# Designing a minibinder for a bacterial dihydroneopterin aldolase

How does a small protein hold a surface that is greasy in one place and polar just beside it? This site on bacterial 7,8-dihydroneopterin aldolase posed that problem: a helix mixed leucine with glutamates, and a nearby loop mixed prolines and isoleucines with polar groups. Covering such a surface displaces water, and polar atoms that lose water generally need new partners.

The target sequence: MGKKLSYTIRLNNVVVYGFHGVHPEEKTLGQRFEIDLEYRLKNPADPWKDEEHSTISYVNAHSIISRVCSEKSFNLIETLGNRIIEEMRESYLVDFIVVRIRKPSVPIQGILDYVEVEVVWQAESE

The starting binder, 87 residues long: GSKTRIPATIVAREYTNKKGKKRTYYEVDEAESEKPMYALQFILSQLNQIAKTKDVDIDLSEVFSLDEDGNIIFDKDAFLAVRRRYQ

Predicted complex (target, then binder):
């Protein structure tokens, strides 16, 4: 059957500046992005043993977000989200990953808090 | 230094912050076409987001100047410096 406990890890509101977007100004000036990452490891550290075996996953996850956002320019923020998921899955076996990406600087007349896109990956049942 | 002419104009608008104080945000007034419209909207949206988040008014003369015909000259380096100041 496996272990009795599971837990979800969340990185909330990771702020990065990136050059993502379809328009030339987005690609040259960049903008602020706010990113949430949520995941569940298939083989997490046992919370009853209070032992650390390797680099803590949320430290590495933060590094993944920062690097993916800075190293390339994506046209769609959905694609940015998918790339973050791909990088996480290359490092970890997960039950699911959710990435939420917010653009607080939306080029729309008036004031808007942000536009947000959510990308979800979930392992198959069984 | 990179300065770019944007054939568009800016209008100031008011809003009231959570403390009840009147503040300013900026919109595109008129633009020659969709490209300068989007470019200016994108730049202003970032300045407005900073102004709202930090609860300040942004001095547009730090980022923009006017040419002889009254068209906006955008200073990219100045814009990035303003953005960096509030990070």
């Amino acid at each position: 059957m496996g272990k009795k406990l599971s837990y979800t890890i969340r990185l909330n509101n990771v702020v990065v500046y990136g050059f993502h977007g379809v328009h030339p100004e987005e690609k040259t000036l960049g903008q602020r992005f706010e990113i949430d990452l949520e995941y569940r490891l298939k083989n997490p550290a046992d919370p009853w043993k209070d032992e650390e075996h390797s680099t803590i996953s949320y430290v590495n996850a933060h590094s993944i977000i920062s690097r993916v956002c800075s190293e390339k320019s994506f046209n769609l923020i959905e694609t940015l989200g998918n790339r973050i998921i791909e990088e996480m899955r290359e490092s970890y076996l997960v039950d699911f990953i959710v990435v939420r990406i917010r653009k607080p600087s939306v080029p729309i007349q008036g004031i808007l808090d942000y536009v947000e896109v959510e990308v979800v990956w979930q392992a198959e049942s069984e | 230094g990179s300065k770019t002419r944007i054939p568009a104009t800016i209008v100031a608008r008011e809003y009231t912050n959570k403390k009840g104080k009147k503040r300013t945000y900026y919109e595109v007034d008129e633009a020659e076409s969709e490209k300068p419209m989007y470019a200016l909207q994108f730049i202003l949206s970032q300045l407005n987001q900073i102004a709202k988040t930090k609860d300040v008014d942004i001095d547009l003369s730090e980022v923009f100047s006017l040419d002889e015909d009254g068209n906006i000259i955008f200073d990219k380096d100045a814009f990035l410096a303003v953005r960096r100041r509030y990070q």

All structures and binding outcomes here came from computational prediction, and none was measured at the bench. Each mutant was built from, and compared with, the best binder so far, which I will call the working design. Changes were always made in the binder.

## Y38Q, S45W and F74L

We began with three changes. Tyr38 lay against target His23 and Pro107 and hydrogen-bonded to Glu26, Ser45 touched target Ser105, and Phe74 rested on target Leu29.

The mutant was predicted to be strongly deleterious, with no reliable bound pose. Removing two rings and adding a bulky one could each have hurt, and their effects could not be separated.

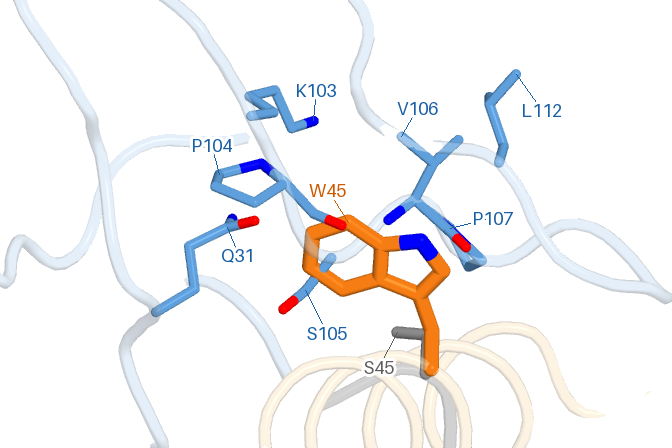
S45W overlaid on the earlier pose near target Ser105 and Pro107, with the old side chain gray, the new one orange and target residues blue. Throughout, dashed lines are the polar contacts of just the one model drawn; the text follows the consensus of the predictions, so the two can differ.

## F42A, I43T and S45D

These changes all fell in the binder's first helix. Phe42 sat among target Glu25, Glu26, Leu29 and Gln31, Ile43 also met Leu29, and Ser45 bordered target Ser105.

The prediction was severely deleterious, and the binder's placement became uncertain. Lost hydrophobic cover on Leu29, or a new charge against the loop, may have been responsible.

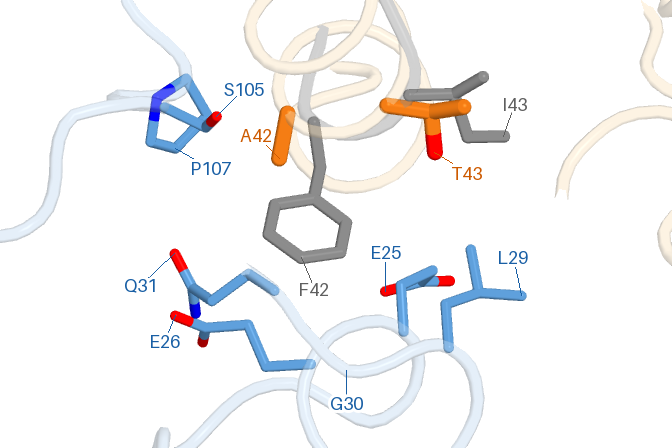
F42A and I43T overlaid on the earlier pose, near target Glu26, Leu29 and Gln31.

## F42Q and S45Y

Here Phe42, against the target's helix, became glutamine, while Ser45, beside target Ser105, became tyrosine.

This pair was predicted to be highly deleterious, leaving no dependable complex. A ring at position 45 evidently did not make up for removing the one at 42.

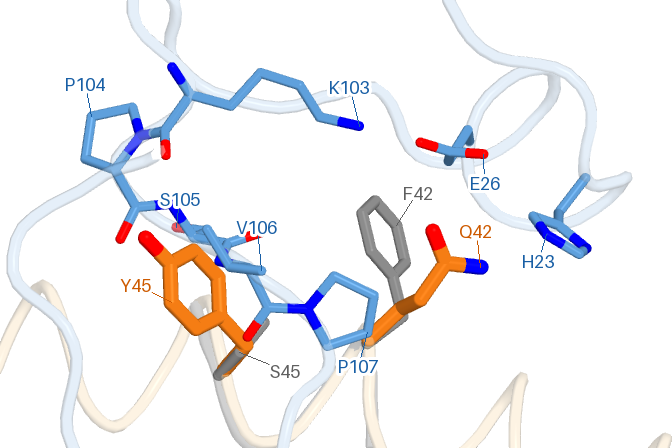
F42Q and S45Y overlaid on the earlier pose, near target Glu26, Ser105 and Pro107.

## S45F and R83Y

Arg83, in the binder's second helix, leaned on target Tyr17 and hydrogen-bonded to the backbone of Leu29 and Gly30. It became tyrosine, and Ser45, next to target Ser105, became phenylalanine.

The predicted effect was strongly deleterious, with no settled pose. Tyrosine lacks arginine's fan of hydrogen-bond donors, though crowding at position 45 was another possible cause.

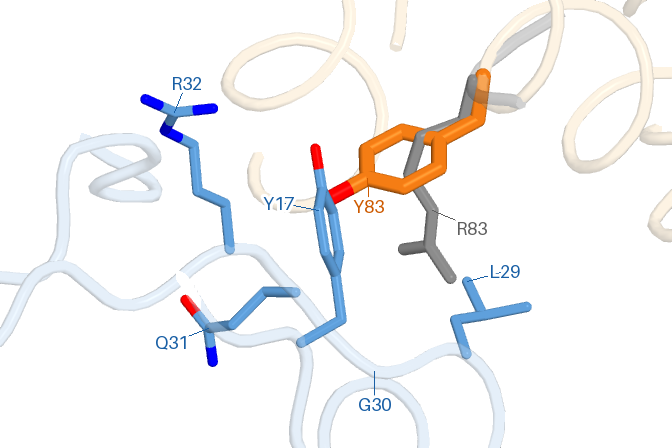
R83Y overlaid on the earlier pose, near target Tyr17, Leu29 and Gly30.

## N17D, Y38I and S45Q

The binder's Asn17, on a strand, had no lasting target contact. Tyr38 engaged target His23, Glu26 and Pro107, and Ser45 touched Ser105.

Together the changes were predicted to be very deleterious, and no trustworthy pose emerged. Losing the flat ring at 38 or lengthening residue 45 seemed likelier causes than the change outside the interface.

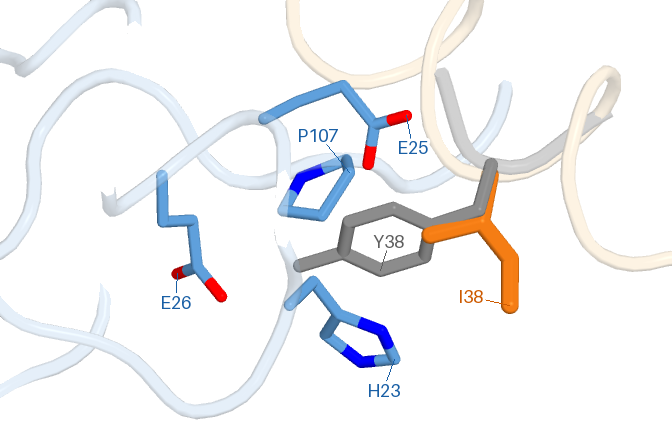
Y38I overlaid on the earlier pose, near target His23, Glu26 and Pro107.

## Y38F, Q46N and K52R

Three conservative changes followed along the first helix. Tyr38 hydrogen-bonded to target Glu26. Gln46 bonded to the backbone of target Gly30 and touched Gln31 and Ser105, while Lys52 formed a salt bridge with target Asp113.

This mutant was predicted to be beneficial and became the working design. Phe38 gave up the hydrogen bond but lay against target His23, Glu25, Glu26 and Pro107. Asn46 only grazed the target, and Arg52 reached the backbone of target Pro104 and Leu112. Broader ring packing or arginine's extra donors may have helped, but no change could be credited individually.

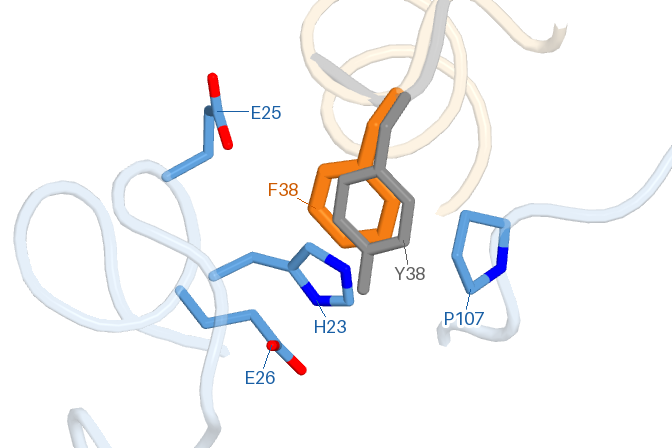
Y38F beside target His23, Glu25, Glu26 and Pro107.

## S45N

In the new working design, Ser45 touched target Ser105 and hydrogen-bonded to its backbone. It alone was changed, to asparagine.

The change was predicted to be beneficial, and it was carried forward. Asn45 still touched Ser105 but now bonded to the backbone of target Val106 and Ile108. An amide can both donate and accept hydrogen bonds, which probably suited this loop. Binder Gln41 also gained a bond to target Gln109, although Phe38 lost touch with the glutamates and Arg52 with Leu112.

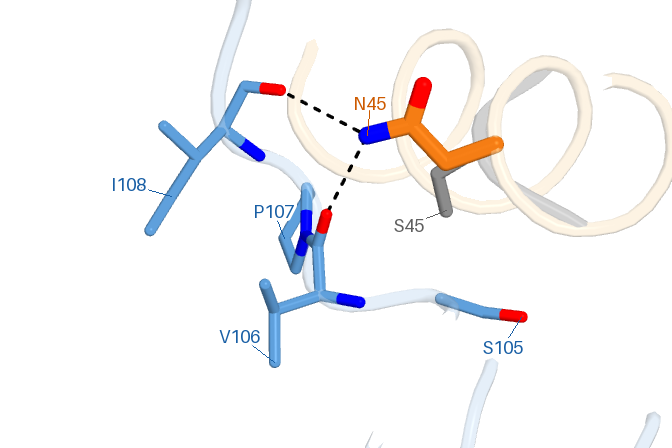
S45N beside target Ser105, Val106, Pro107 and Ile108.

## R83L

Next, leucine replaced Arg83, which touched target Tyr17 and bonded to the backbone of Leu29 and Gly30.

Even alone, this change was predicted to be severely deleterious, and the pose was no longer reliable. Backbone carbonyls at the end of a helix often lack partners. Arginine probably satisfied them, which leucine cannot do.

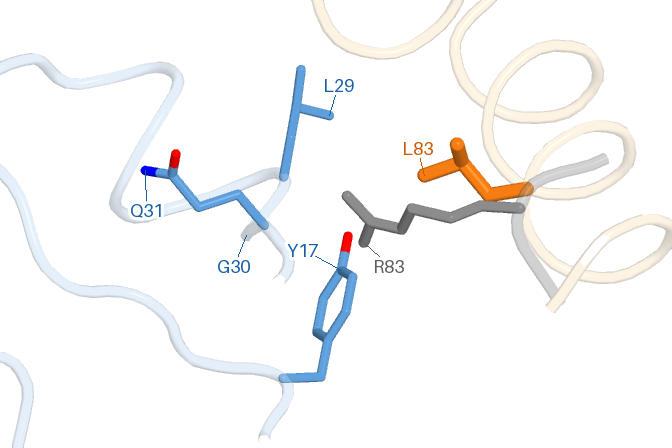
R83L near target Tyr17, Leu29 and Gly30.

## E27V and F42Q

Glu27, on a binder strand, touched target Gln109 and bonded to the backbone of Gly110. Phe42 by now reached target Pro107 as well as Glu25, Glu26, Leu29 and Gln31.

The pair was predicted to be strongly deleterious, with no convincing pose. Valine has no polar side chain and glutamine no ring, so both sites may have suffered.

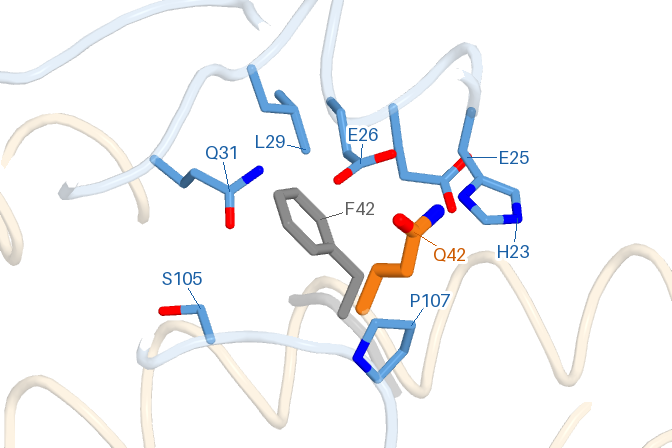
F42Q overlaid on the earlier pose, near target Glu26, Leu29 and Gln31.

## N45Q and R52L

Both residues gripped the target's loop: Asn45 through the backbone of Val106 and Ile108, and Arg52 through the backbone of Pro104 and Asp113, plus a salt bridge to Asp113.

The predicted outcome was highly deleterious, and the binder found no consistent position. Leucine could make none of arginine's polar bonds, and the longer amide may have added to the cost.

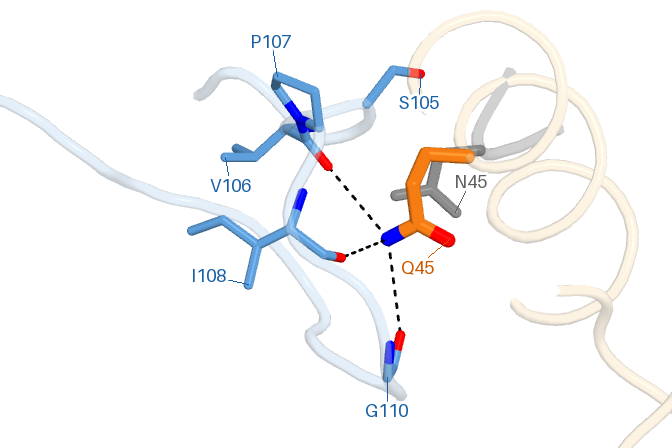
N45Q near target Ser105, Val106 and Ile108.

## Q41N and R83L

Gln41 lay on target Pro107 and hydrogen-bonded to Gln109. It was shortened, while Arg83, the partner of target Tyr17, Leu29 and Gly30, became leucine.

This mutant was predicted to be very deleterious and lacked a credible pose. R83L had done as much alone, so we learned little about Q41N.

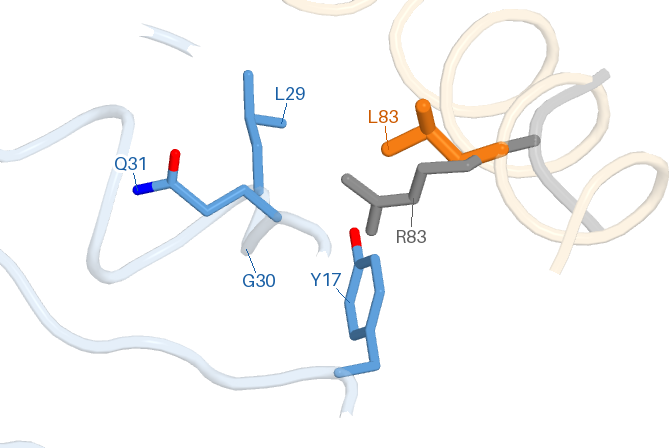
R83L near target Tyr17, Leu29, Gly30 and Gln31.

## F42W and N46K

Now two residues grew: Phe42, nestled against target Leu29 and its neighbors, and Asn46, which only brushed target Gly30, Gln31 and Ser105.

A strongly deleterious effect was predicted, without a dependable pose. Tryptophan may have been too large, or lysine unwelcome near target Arg32.

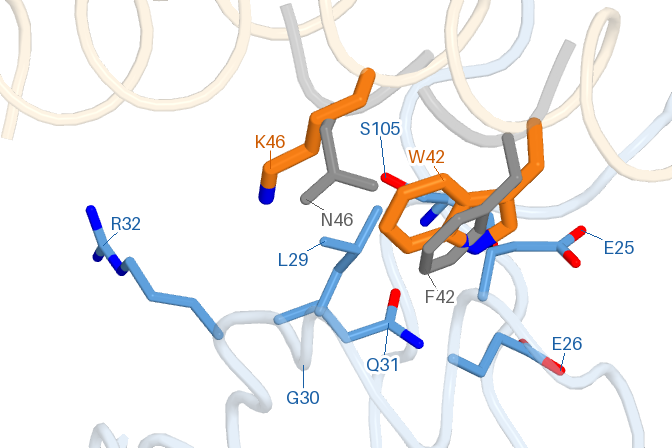
F42W and N46K near target Leu29, Gln31 and Arg32.

## N46Q and R83L

Asn46, scarcely in contact with the target, reverted to glutamine. Alongside it, leucine replaced Arg83 at target Tyr17, Leu29 and Gly30.

The combination was predicted to be severely deleterious, with the pose unresolved. Restoring a residue that had once bonded to Gly30 apparently could not replace the arginine.

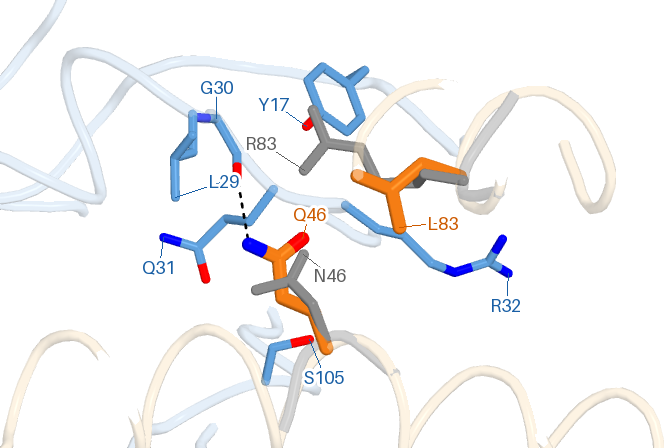
N46Q and R83L near target Tyr17, Gly30 and Gln31.

## F42Y

This mutant added just a hydroxyl to Phe42, whose ring touched target Glu25, Glu26, Leu29, Gln31 and Pro107.

It was predicted to be strongly deleterious. Tyr42 kept most of that packing, traded Pro107 for Ser105 and bonded to the backbone of target Gly30. However, binder Arg52 exchanged its backbone bonds to target Pro104 and Asp113 for one to Leu112, and binder Gln49 left target Arg32. Accommodating the hydroxyl may have shifted the binder's helix.

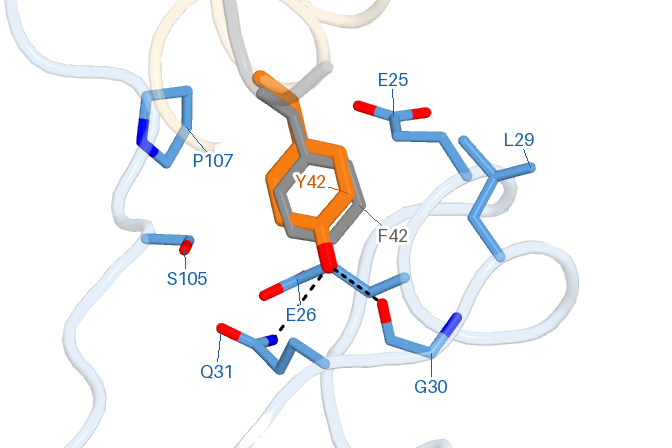
F42Y among target Glu26, Leu29, Gly30 and Gln31.

## T24I and M37F

Neither Thr24, on a binder strand, nor Met37, in the first helix, made persistent contact with the target.

The mutant was predicted to be beneficial and became the working design. The new residues made no persistent contact either, so the interface did not explain the gain. Better packing within the binder was one possibility.

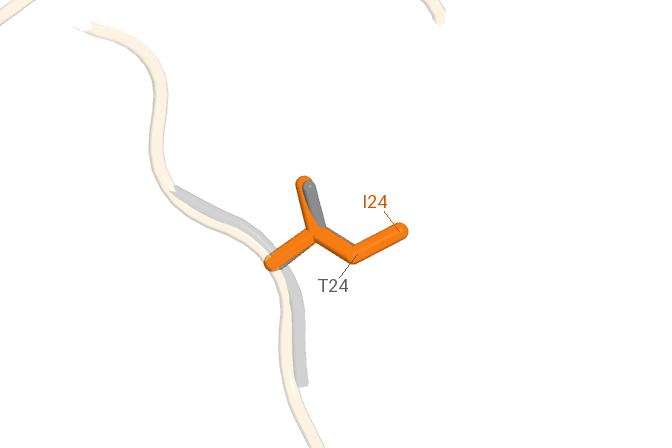
T24I, with no target residue close enough to be drawn.

## K35E and L80F

Lys35, in the first helix, had no regular target partner, and Leu80, in the second, only just reached target Leu29.

These changes were predicted to be beneficial, and both were kept. Glu35 stayed out of contact, while Phe80 settled onto Leu29. Binder Phe74 also met Leu29 and Phe37 reached target Gln109, though Phe42 left Pro107. Fuller burial of the leucine was a plausible reason, but L80F was not tested alone.

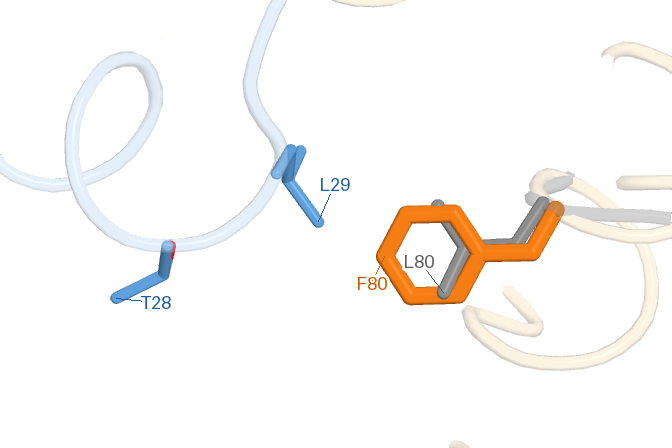
L80F beside target Thr28 and Leu29.

## F42Y in the updated working design

Tyrosine was tried at position 42 in this newer setting, where phenylalanine touched target Glu25, Glu26, Leu29 and Gln31.

Once more the prediction was strongly deleterious. Tyr42 bonded to target Gln31 and the Gly30 backbone, yet binder Arg52 again lost its backbone bonds to target Pro104 and Asp113. The local hydrogen bonds seemed to come at the expense of the wider fit.

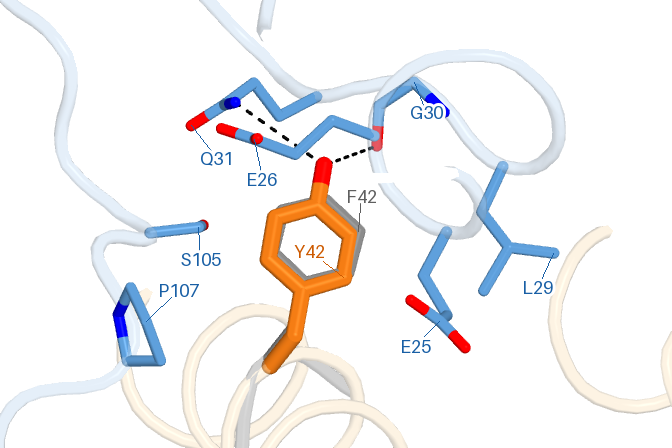
F42Y near target Leu29, Gly30, Gln31 and Ser105.

## F74H

Phe74, on a binder strand, rested on target Leu29 and was changed to histidine.

This was predicted to be neutral, and the working design kept phenylalanine. His74 still touched Leu29, although binder Lys76 no longer did. A smaller, more polar ring apparently sufficed here.

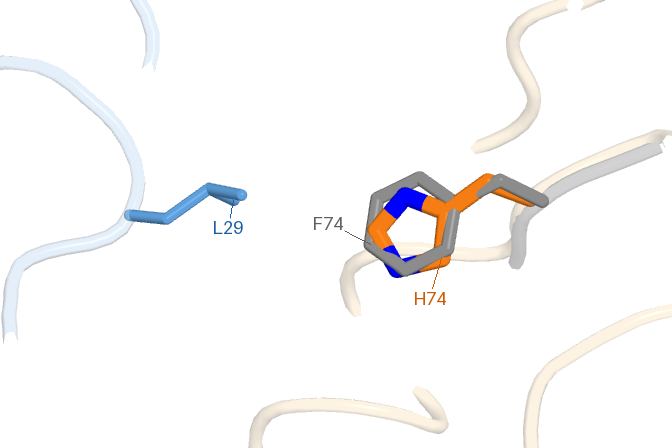
F74H beside target Leu29.

## N45Q

Asn45, which touched target Ser105 and bonded to the backbone of Val106 and Ile108, was lengthened by one methylene group.

The change was predicted to be deleterious, though less drastically than the earlier setbacks. Gln45 touched Ser105 and Val106 and kept the Ile108 bond, but lost the one to Val106. The amide probably reached too far to satisfy both.

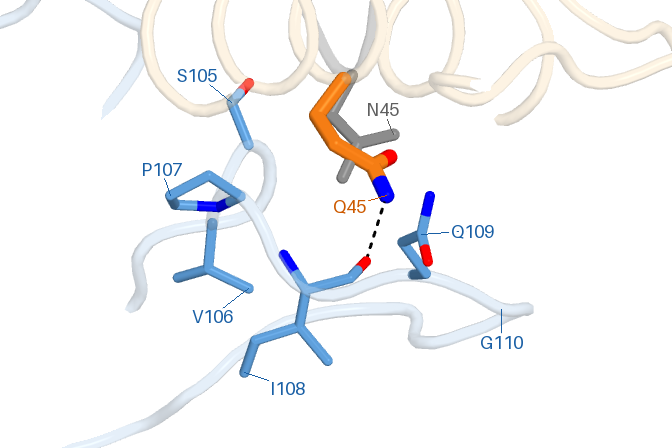
N45Q beside target Ser105, Val106 and Ile108.

## What this target wants from a binder

The best design carried T24I, K35E, M37F, Y38F, S45N, Q46N, K52R and L80F. It was predicted to bind far better than the start, with a confidently modelled interface.

Its sequence: GSKTRIPATIVAREYTNKKGKKRIYYEVDEAESEEPFFALQFILNNLNQIARTKDVDIDLSEVFSLDEDGNIIFDKDAFFAVRRRYQ

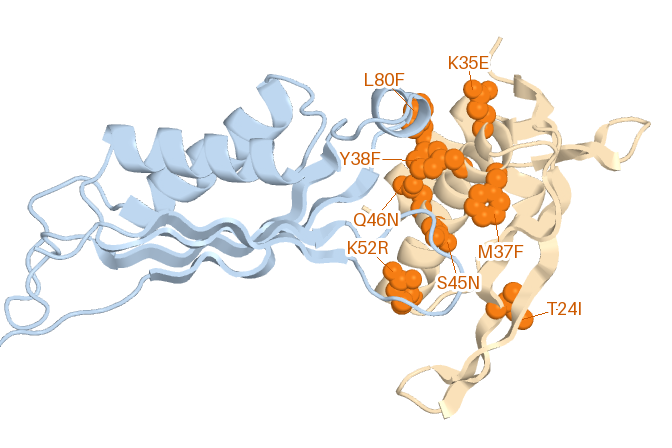
The final complex, with the target pale blue, the binder pale orange and side chains that differ from the start as orange spheres.

The predictions favored a hydrophobic cradle for target Leu29, built from binder Phe42, Ile43, Phe74, Phe79 and Phe80. Position 74 tolerated histidine, but position 42 called for phenylalanine: every mutant replacing it fared far worse, even with tyrosine alone. Nearby, the favored designs kept a ring at 38 against target His23 and Pro107.

Around that core, the predictions favored polar side chains with the reach to meet target backbone: arginine at 83 for Leu29 and Gly30, and asparagine at 45 for Val106 and Ile108. Arg52 paired with target Asp113, and binder Glu27, Val28 and Gln41 held target Gln109 and Gly110, though their individual contributions were not isolated.

The changes to avoid, by these predictions, were a hydroxyl on the ring at 42, a hydrophobic replacement at 83 and a longer amide at 45. Aromatics or aspartate at 45 also looked unpromising, although they were only tried alongside other changes.